A nanobody against a DUF2188 domain protein: what each mutation does to the predicted interface

Our target today is a DUF2188 domain-containing protein from Microbacterium, and the binder is a nanobody of 120 residues. Every structure here is computed, and each effect comes from comparing predicted interface scores, so nothing you hear has been measured. Residues are numbered sequentially along each chain.

Here is the target sequence: MNITWKQADHDVYVATRDGEYAGFVAVDGASHVLHDRHSRRLGSYPSLSAARSALESFGAPASASAHRPRRSARSRRRPSTARSR

And here is the starting binder: QVQLQESGGGLVQAGGSLRLSCAASGSISGFPIVGWYRQAPGKEREQVAGITRSGYTFYADSVKGRFTISRDNDTVYLQMNSLKPEDTAVYYCAARRFAGRGSGELYDYWGQGTQVTVSS

Predicted structure:
Amino acid sequence: MNITWKQADHDVYVATRDGEYAGFVAVDGASHVLHDRHSRRLGSYPSLSAARSALESFGAPASASAHRPRRSARSRRRPSTARSR
Amino acid sequence: QVQLQESGGGLVQAGGSLRLSCAASGSISGFPIVGWYRQAPGKEREQVAGITRSGYTFYADSVKGRFTISRDNDTVYLQMNSLKPEDTAVYYCAARRFAGRGSGELYDYWGQGTQVTVSS
Repeated sequence: MNITWKQADHDVYVATRDGEYAGFVAVDGASHVLHDRHSRRLGSYPSLSAARSALESFGAPASASAHRPRRSARSRRRPSTARSR
Repeated sequence: QVQLQESGGGLVQAGGSLRLSCAASGSISGFPIVGWYRQAPGKEREQVAGITRSGYTFYADSVKGRFTISRDNDTVYLQMNSLKPEDTAVYYCAARRFAGRGSGELYDYWGQGTQVTVSS
């Protein structure tokens, strides 16, 4: 997962994760205020570097990795009643 | 205080096009970010497209190449081409300005939304 930052205005930086919009930082004085792609304010940081690190830790849990279901040891042997439909 | 009014939504067949407009009751040309969001039933609101004060545009990956955001002074547009059923949602215009006071906080102004329904 890679986050790329682009300065979109003198006081706005836009983040993309793998080409998809991931949020932005608005800069007002020393405050670097981070918002995510859902318009939620994630926090205020003293630098762009700190805001970048924070966004990386808020990375979406929705990866292509397998969802780990509960490891239930229940193994059910279903008698196969084949229907030709 | 700024009020946003969306228009241009409706029912369209898959593969069709719609053009959404967002008219502001006051000046938003100085706002750092203006854009379009959408929310389908049971899902989180997501950004569709944004445009900065200087004209930089950015898009959700799901709409890149199909949607184009633009602005003309205090009107923001979203041209939606090659529409798919998964584009069905309420589309919201949003404008953000700095609150001032050095806090970095933004005031968010939202329209009431316009329904876009894409049928197969």

Let us look at how it sits. The site on the target is mixed. It has a nonpolar patch around Val12, Val14, Phe24 and Ala26, an acidic edge at Asp9, Asp11 and Asp28, and a basic side with Arg37, His38, Arg40 and Arg41. The binder meets all three. From CDR1, Ile33 packs on Val12 and Phe24. In CDR2, Arg53 forms salt bridges with Asp9 and Asp11, the side chain of Ser54 hydrogen-bonds to the backbone of Ala8, and Tyr56 and Phe58 cover Val14 and its neighbors. In CDR3, Phe98 and Leu106 lie against the Ala26 region. The framework contributes too: Glu44 pairs with Arg40, Glu46 pairs with Arg37, and Gln47 lies on Tyr21. We change this design step by step, always starting from the working design, meaning the best so far.

Trial 1 is D108T, in CDR3. In this binder, D108T is predicted not to alter binding. Asp108 has no steady contact with the target, and neither does the threonine that replaces it. With nothing held before or after, a flat result is unsurprising. The working design keeps Asp108.

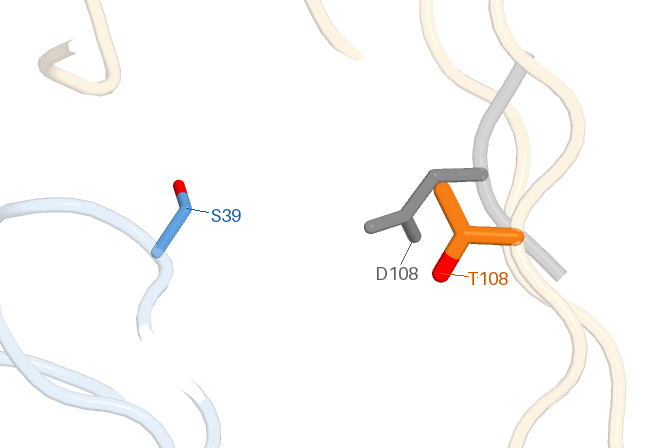
D108T in close-up, with the old side chain in gray, the new one in orange and target residue Ser39 in blue. Dashes in these pictures mark polar contacts in a single prediction; a bond that most other predictions lack is treated as absent in the text.

Trial 2 is G104A, also in CDR3. For this variant, predicted affinity is matched to the working design. The backbone of Gly104 hydrogen-bonds to target Asp28. Ala104 loses that bond and rests lightly near Ser31, Val33, Arg41 and Ser44, while the binder's Arg96 picks up a hydrogen bond to His35. The gain may offset the loss. Gly104 stays.

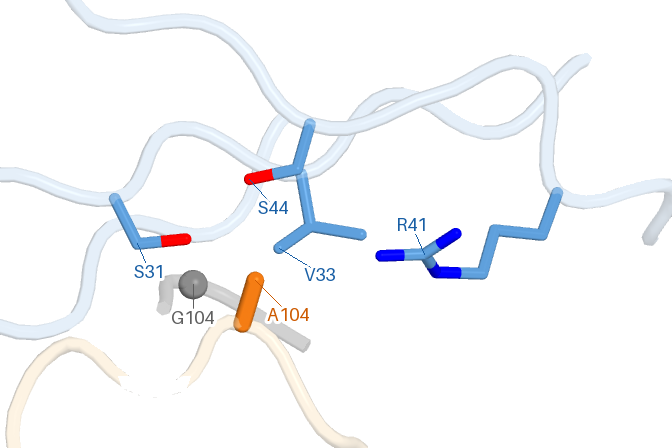
G104A in close-up, with target residues Ser31, Val33, Arg41 and Ser44.

Trial 3 is E105D, next door in CDR3. Predicted outcome: no change in affinity. Glu105 only grazes target Arg41, and Asp105 does the same. The charge is kept and the side chain is merely shorter, which probably explains why so little happens. The working design keeps Glu105.

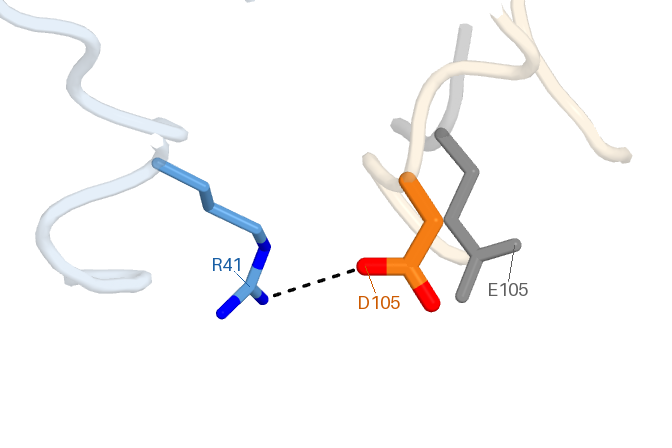
E105D in close-up, with target residue Arg41.

Trial 4 is F58M + G102N, one mutation in CDR2 and one in CDR3. In this binder, the pair is predicted to reduce binding. Phe58 packs on target Val14 and Tyr21, and the backbone of Gly102 hydrogen-bonds to Asp28. The model does not place either new residue reliably, so we cannot read their contacts. Losing the aromatic ring beside Tyr21 may be part of the cost, but the two changes came together and the blame cannot be divided. Neither is kept.

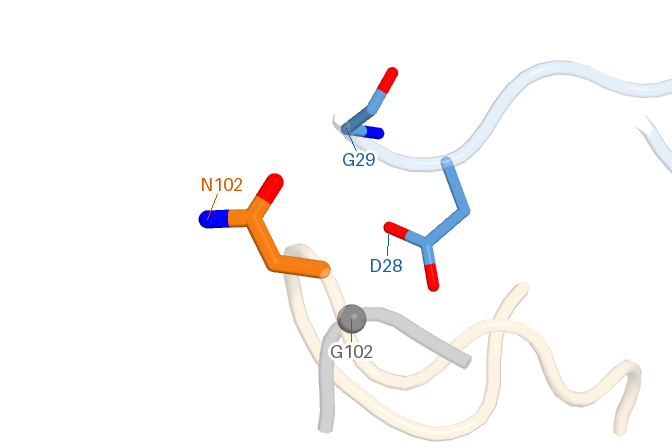
G102N in close-up, with target residues Asp28 and Gly29.

Trial 5 is R53G + Y107E, again CDR2 with CDR3. For this variant, predicted affinity is decreased relative to the working design. Arg53 holds salt bridges with target Asp9 and Asp11, whereas Tyr107 has no steady contact. The new residues are not placed with confidence, but glycine has no side chain with which to answer those two acids. That loss is a likely contributor, though Y107E may matter as well. Both mutations are dropped.

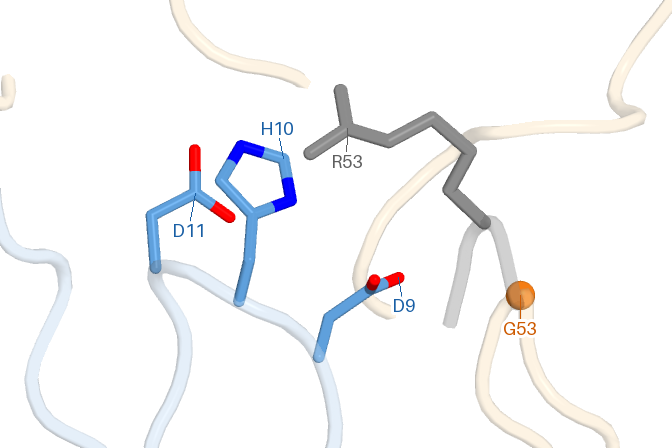
R53G in close-up, with target residues Asp9, His10 and Asp11.

Trial 6 is R96H, in CDR3. Predicted outcome: gain of affinity. Arg96 hydrogen-bonds to target Ser39. His96 gives that up and packs on Phe24 instead. Around it, Leu106 now packs on Val33, and Asp108 gains a hydrogen bond to His35. An aromatic histidine plausibly suits Phe24 better than a charged arginine does. R96H is carried forward into the working design.

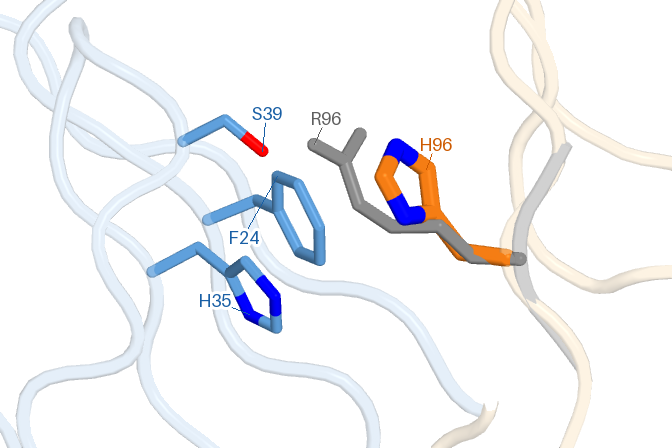
R96H in close-up, with target residues Phe24, His35 and Ser39.

Trial 7 is D108T once more, now alongside His96. In this binder, D108T is predicted to boost binding. This time Asp108 has something to lose: a hydrogen bond to target His35 and a salt bridge with Arg41. Thr108 only brushes His35. Yet Glu105 takes up a salt bridge with Arg41, and Leu106 packs on Phe24. Perhaps, with Asp108 gone, Glu105 is freer to pair with that arginine. The same swap did nothing in trial 1, so its value seems to depend on the surroundings. D108T is carried forward.

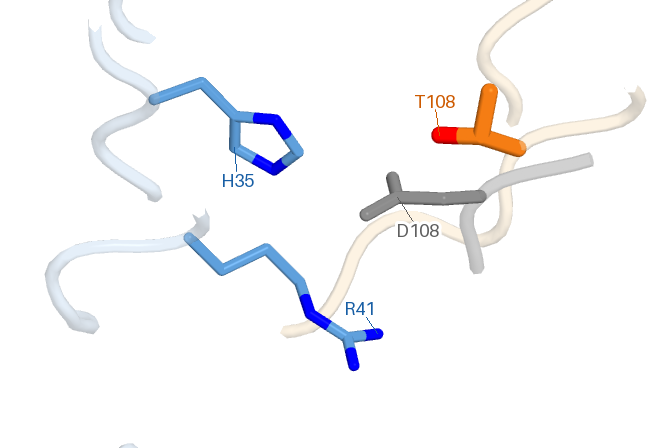
D108T in close-up, with target residues His35 and Arg41.

Trial 8 is V34L, in CDR1. For this variant, predicted affinity is matched to the working design. Neither Val34 nor Leu34 has a steady contact with the target. One nonpolar side chain replaces another away from the interface, so a flat result makes sense. Val34 stays.

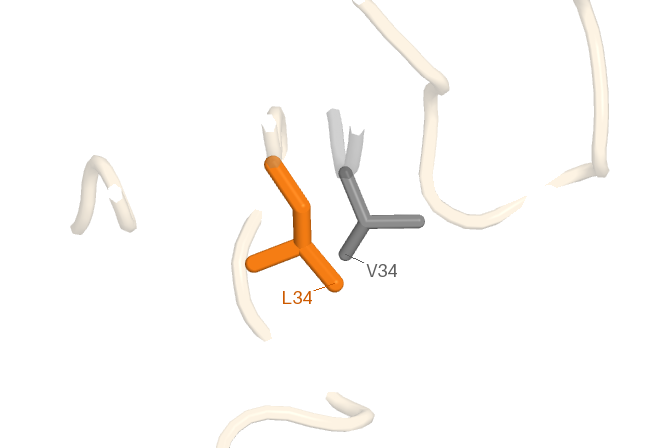
V34L in close-up, with no target residue close enough to be drawn.

Trial 9 is S54N, in CDR2. Predicted outcome: no change in affinity. Ser54 is busy: its side chain hydrogen-bonds to the backbone of target Ala8, its backbone bonds to Asp9, and it makes a further hydrogen bond with Asp9. Asn54 keeps the first two and packs on Asp9 in place of the third, while neighboring Thr52 loses its own bond to the Ala8 backbone. Asparagine is also polar and uncharged, which may be why it is tolerated. Ser54 remains.

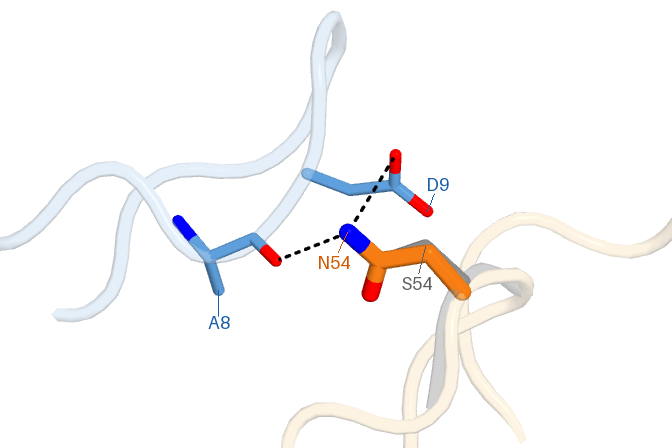
S54N in close-up, with target residues Ala8 and Asp9.

Trial 10 is S54F + G102R. In this binder, the pair is predicted to reduce binding. Phe54 keeps the backbone bond to target Asp9 and packs on that residue, but the side-chain bond to Ala8 is gone. Arg102 keeps the backbone bond to Asp28 that Gly102 had. Elsewhere, Glu46 loses its salt bridge with Arg37, and Thr52 its bond to Ala8. A phenylalanine side chain cannot hydrogen-bond as serine does, a probable part of the cost, though G102R is not cleared. Neither is kept.

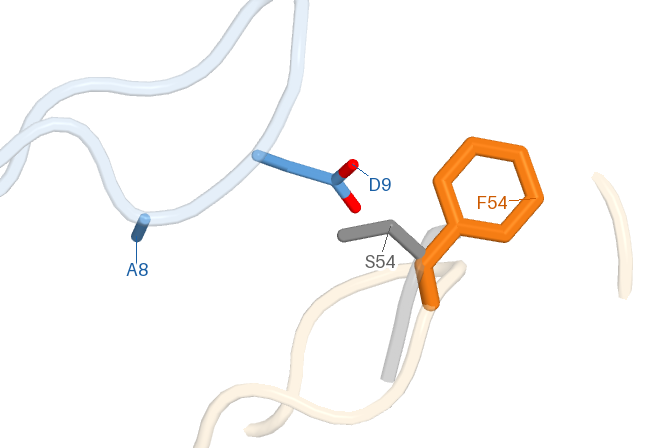
S54F in close-up, with target residues Ala8 and Asp9.

Trial 11 is F98H, in CDR3. For this variant, predicted affinity is matched to the working design. Phe98 packs on target Ala26, Val27 and Asp28. His98 keeps only Ala26 from that set, but adds a hydrogen bond to Asp11. The polar contact may make up for the lost packing. Phe98 stays.

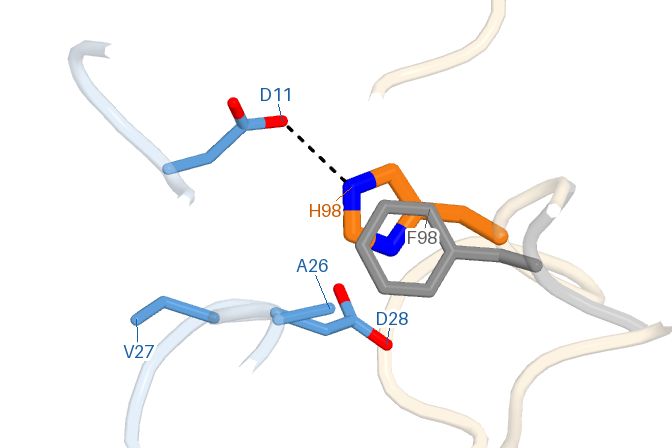
F98H in close-up, with target residues Asp11, Ala26, Val27 and Asp28.

Trial 12 is F98I, at the same position. Predicted outcome: loss of affinity. Ile98 still packs on target Ala26 and Asp28 but no longer on Val27. Nearby, Glu105 loses its salt bridge with Arg41, and Leu106 its packing on Ala26. Isoleucine has neither the aromatic ring of phenylalanine nor the hydrogen-bonding ability of histidine, which may be why it falls behind both. Phe98 is retained.

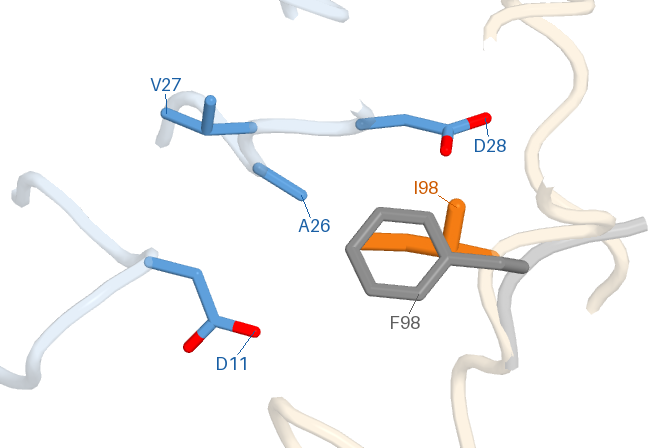
F98I in close-up, with target residues Asp11, Ala26, Val27 and Asp28.

Trial 13 is S54D, back in CDR2. In this binder, S54D is predicted to reduce binding, and by a large margin. Asp54 keeps only the backbone bond to target Asp9; the bond to Ala8 and the further one to Asp9 both vanish. Arg53 does gain a salt bridge with Asp9, but Thr52 no longer packs on Val12. Placing a negative charge beside the target's own aspartate is the likely problem. Ser54 stays.

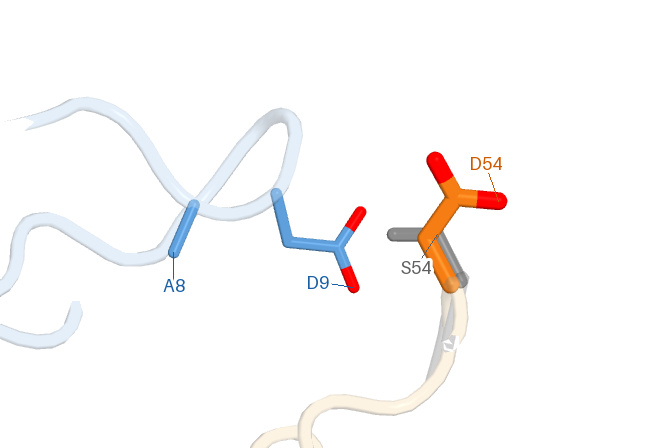
S54D in close-up, with target residues Ala8 and Asp9.

Trial 14 is G104E, in CDR3. For this variant, predicted affinity is decreased relative to the working design. Gly104 now touches Asp28, Ser31, Val33 and Ser44 only lightly. Glu104 looks busier, with a backbone bond to target Arg41 and packing on Ser44, and Thr52 gains a hydrogen bond to Asp9. Against that, Ser54 loses its bond to Ala8. The contacts do not settle the matter; the bulk of glutamate may simply suit this spot poorly. Gly104 is kept.

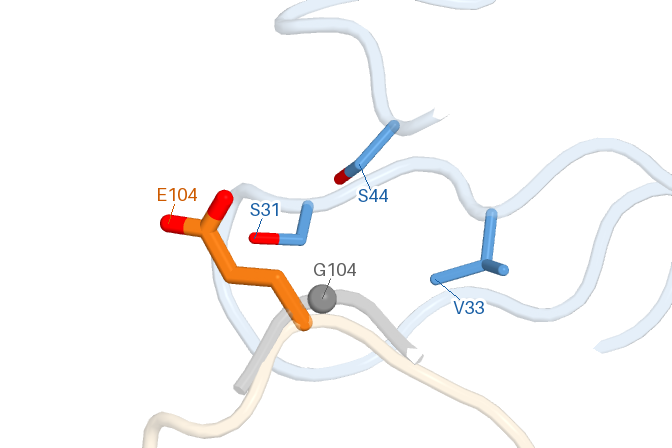
G104E in close-up, with target residues Ser31, Val33 and Ser44.

Trial 15 is V34L + T108V, joining CDR1 and CDR3. Predicted outcome: gain of affinity. Leu34 still has no steady contact, and Val108 only skims target His35 and Ser39, where Thr108 skimmed His35 alone. The clearer gains lie nearby: Tyr37 packs on His38, Glu44 hydrogen-bonds to His38, and His96 hydrogen-bonds to Ser39. V34L alone was flat in trial 8, so the improvement points to T108V or to the pairing, but the contacts do not say how. Both mutations are carried forward.

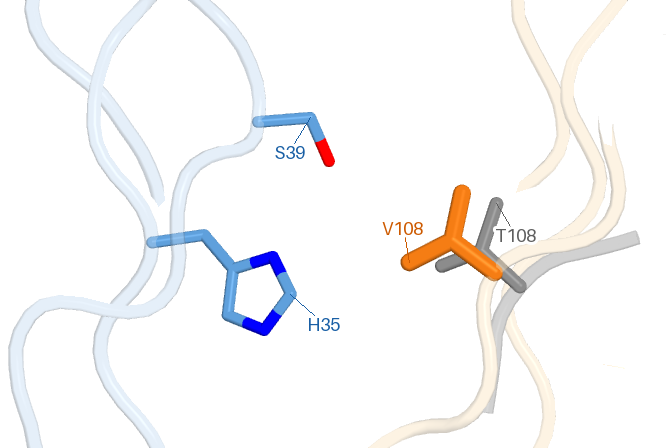
T108V in close-up, with target residues His35 and Ser39.

Trial 16 is S54K + G102H. In this binder, the pair is predicted to reduce binding. Lys54 keeps the backbone bond to target Asp9 and packs on it, but no salt bridge appears, and the side-chain bond to Ala8 is lost. His102 grazes Asp28, much as Gly102 did. Losing serine's hydrogen bonds may be what hurts, though G102H could share the blame. Neither is kept.

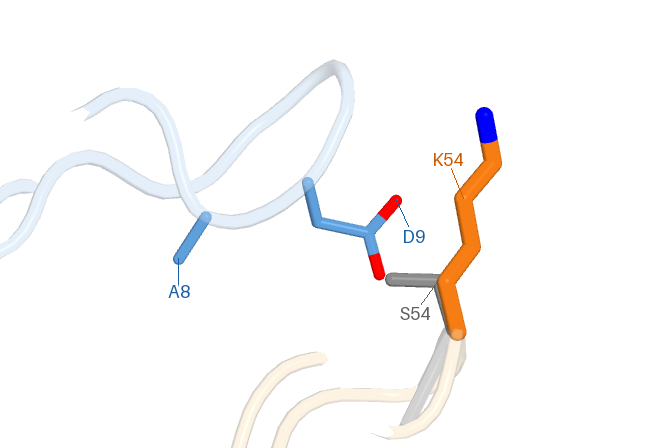
S54K in close-up, with target residues Ala8 and Asp9.

So the best design overall is the one from trial 15. It differs from the start by V34L, R96H and D108V, the last reached by way of threonine, and its predicted affinity is far higher than the starting design's.

Here is its sequence: QVQLQESGGGLVQAGGSLRLSCAASGSISGFPILGWYRQAPGKEREQVAGITRSGYTFYADSVKGRFTISRDNDTVYLQMNSLKPEDTAVYYCAAHRFAGRGSGELYVYWGQGTQVTVSS

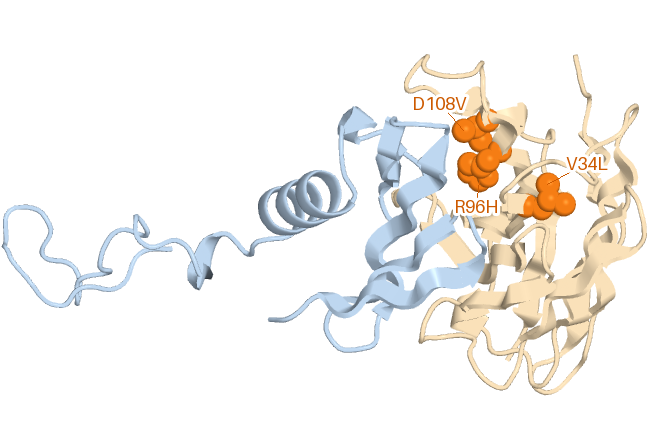
The whole final complex, with the target in pale blue, the binder in pale orange and the changed side chains as orange spheres.

What, then, does this target want from a binder? The predictions favor a small, polar, uncharged side chain at position 54, where serine or asparagine can bond to the backbone of Ala8. Avoid an acid there, beside Asp9; phenylalanine and lysine also fared poorly, though each came with a second change. At 98, on the Ala26 surface, they favor phenylalanine or histidine over isoleucine. At 96, histidine beats arginine near Phe24. At 108, threonine beats aspartate once His96 is present, and valine looks better still, though it arrived with V34L. Position 104 accepts glycine or alanine but not glutamate. Keeping Arg53 facing Asp9 and Asp11, Phe58 on Val14 and Tyr21, and glycine at 102 looks prudent, but those were only tested in pairs. An acid at 105 suits Arg41. Ile33, Tyr56 and Leu106 cover nonpolar surface, and Glu44 answers Arg40; none of these was varied, so their importance rests on contacts alone.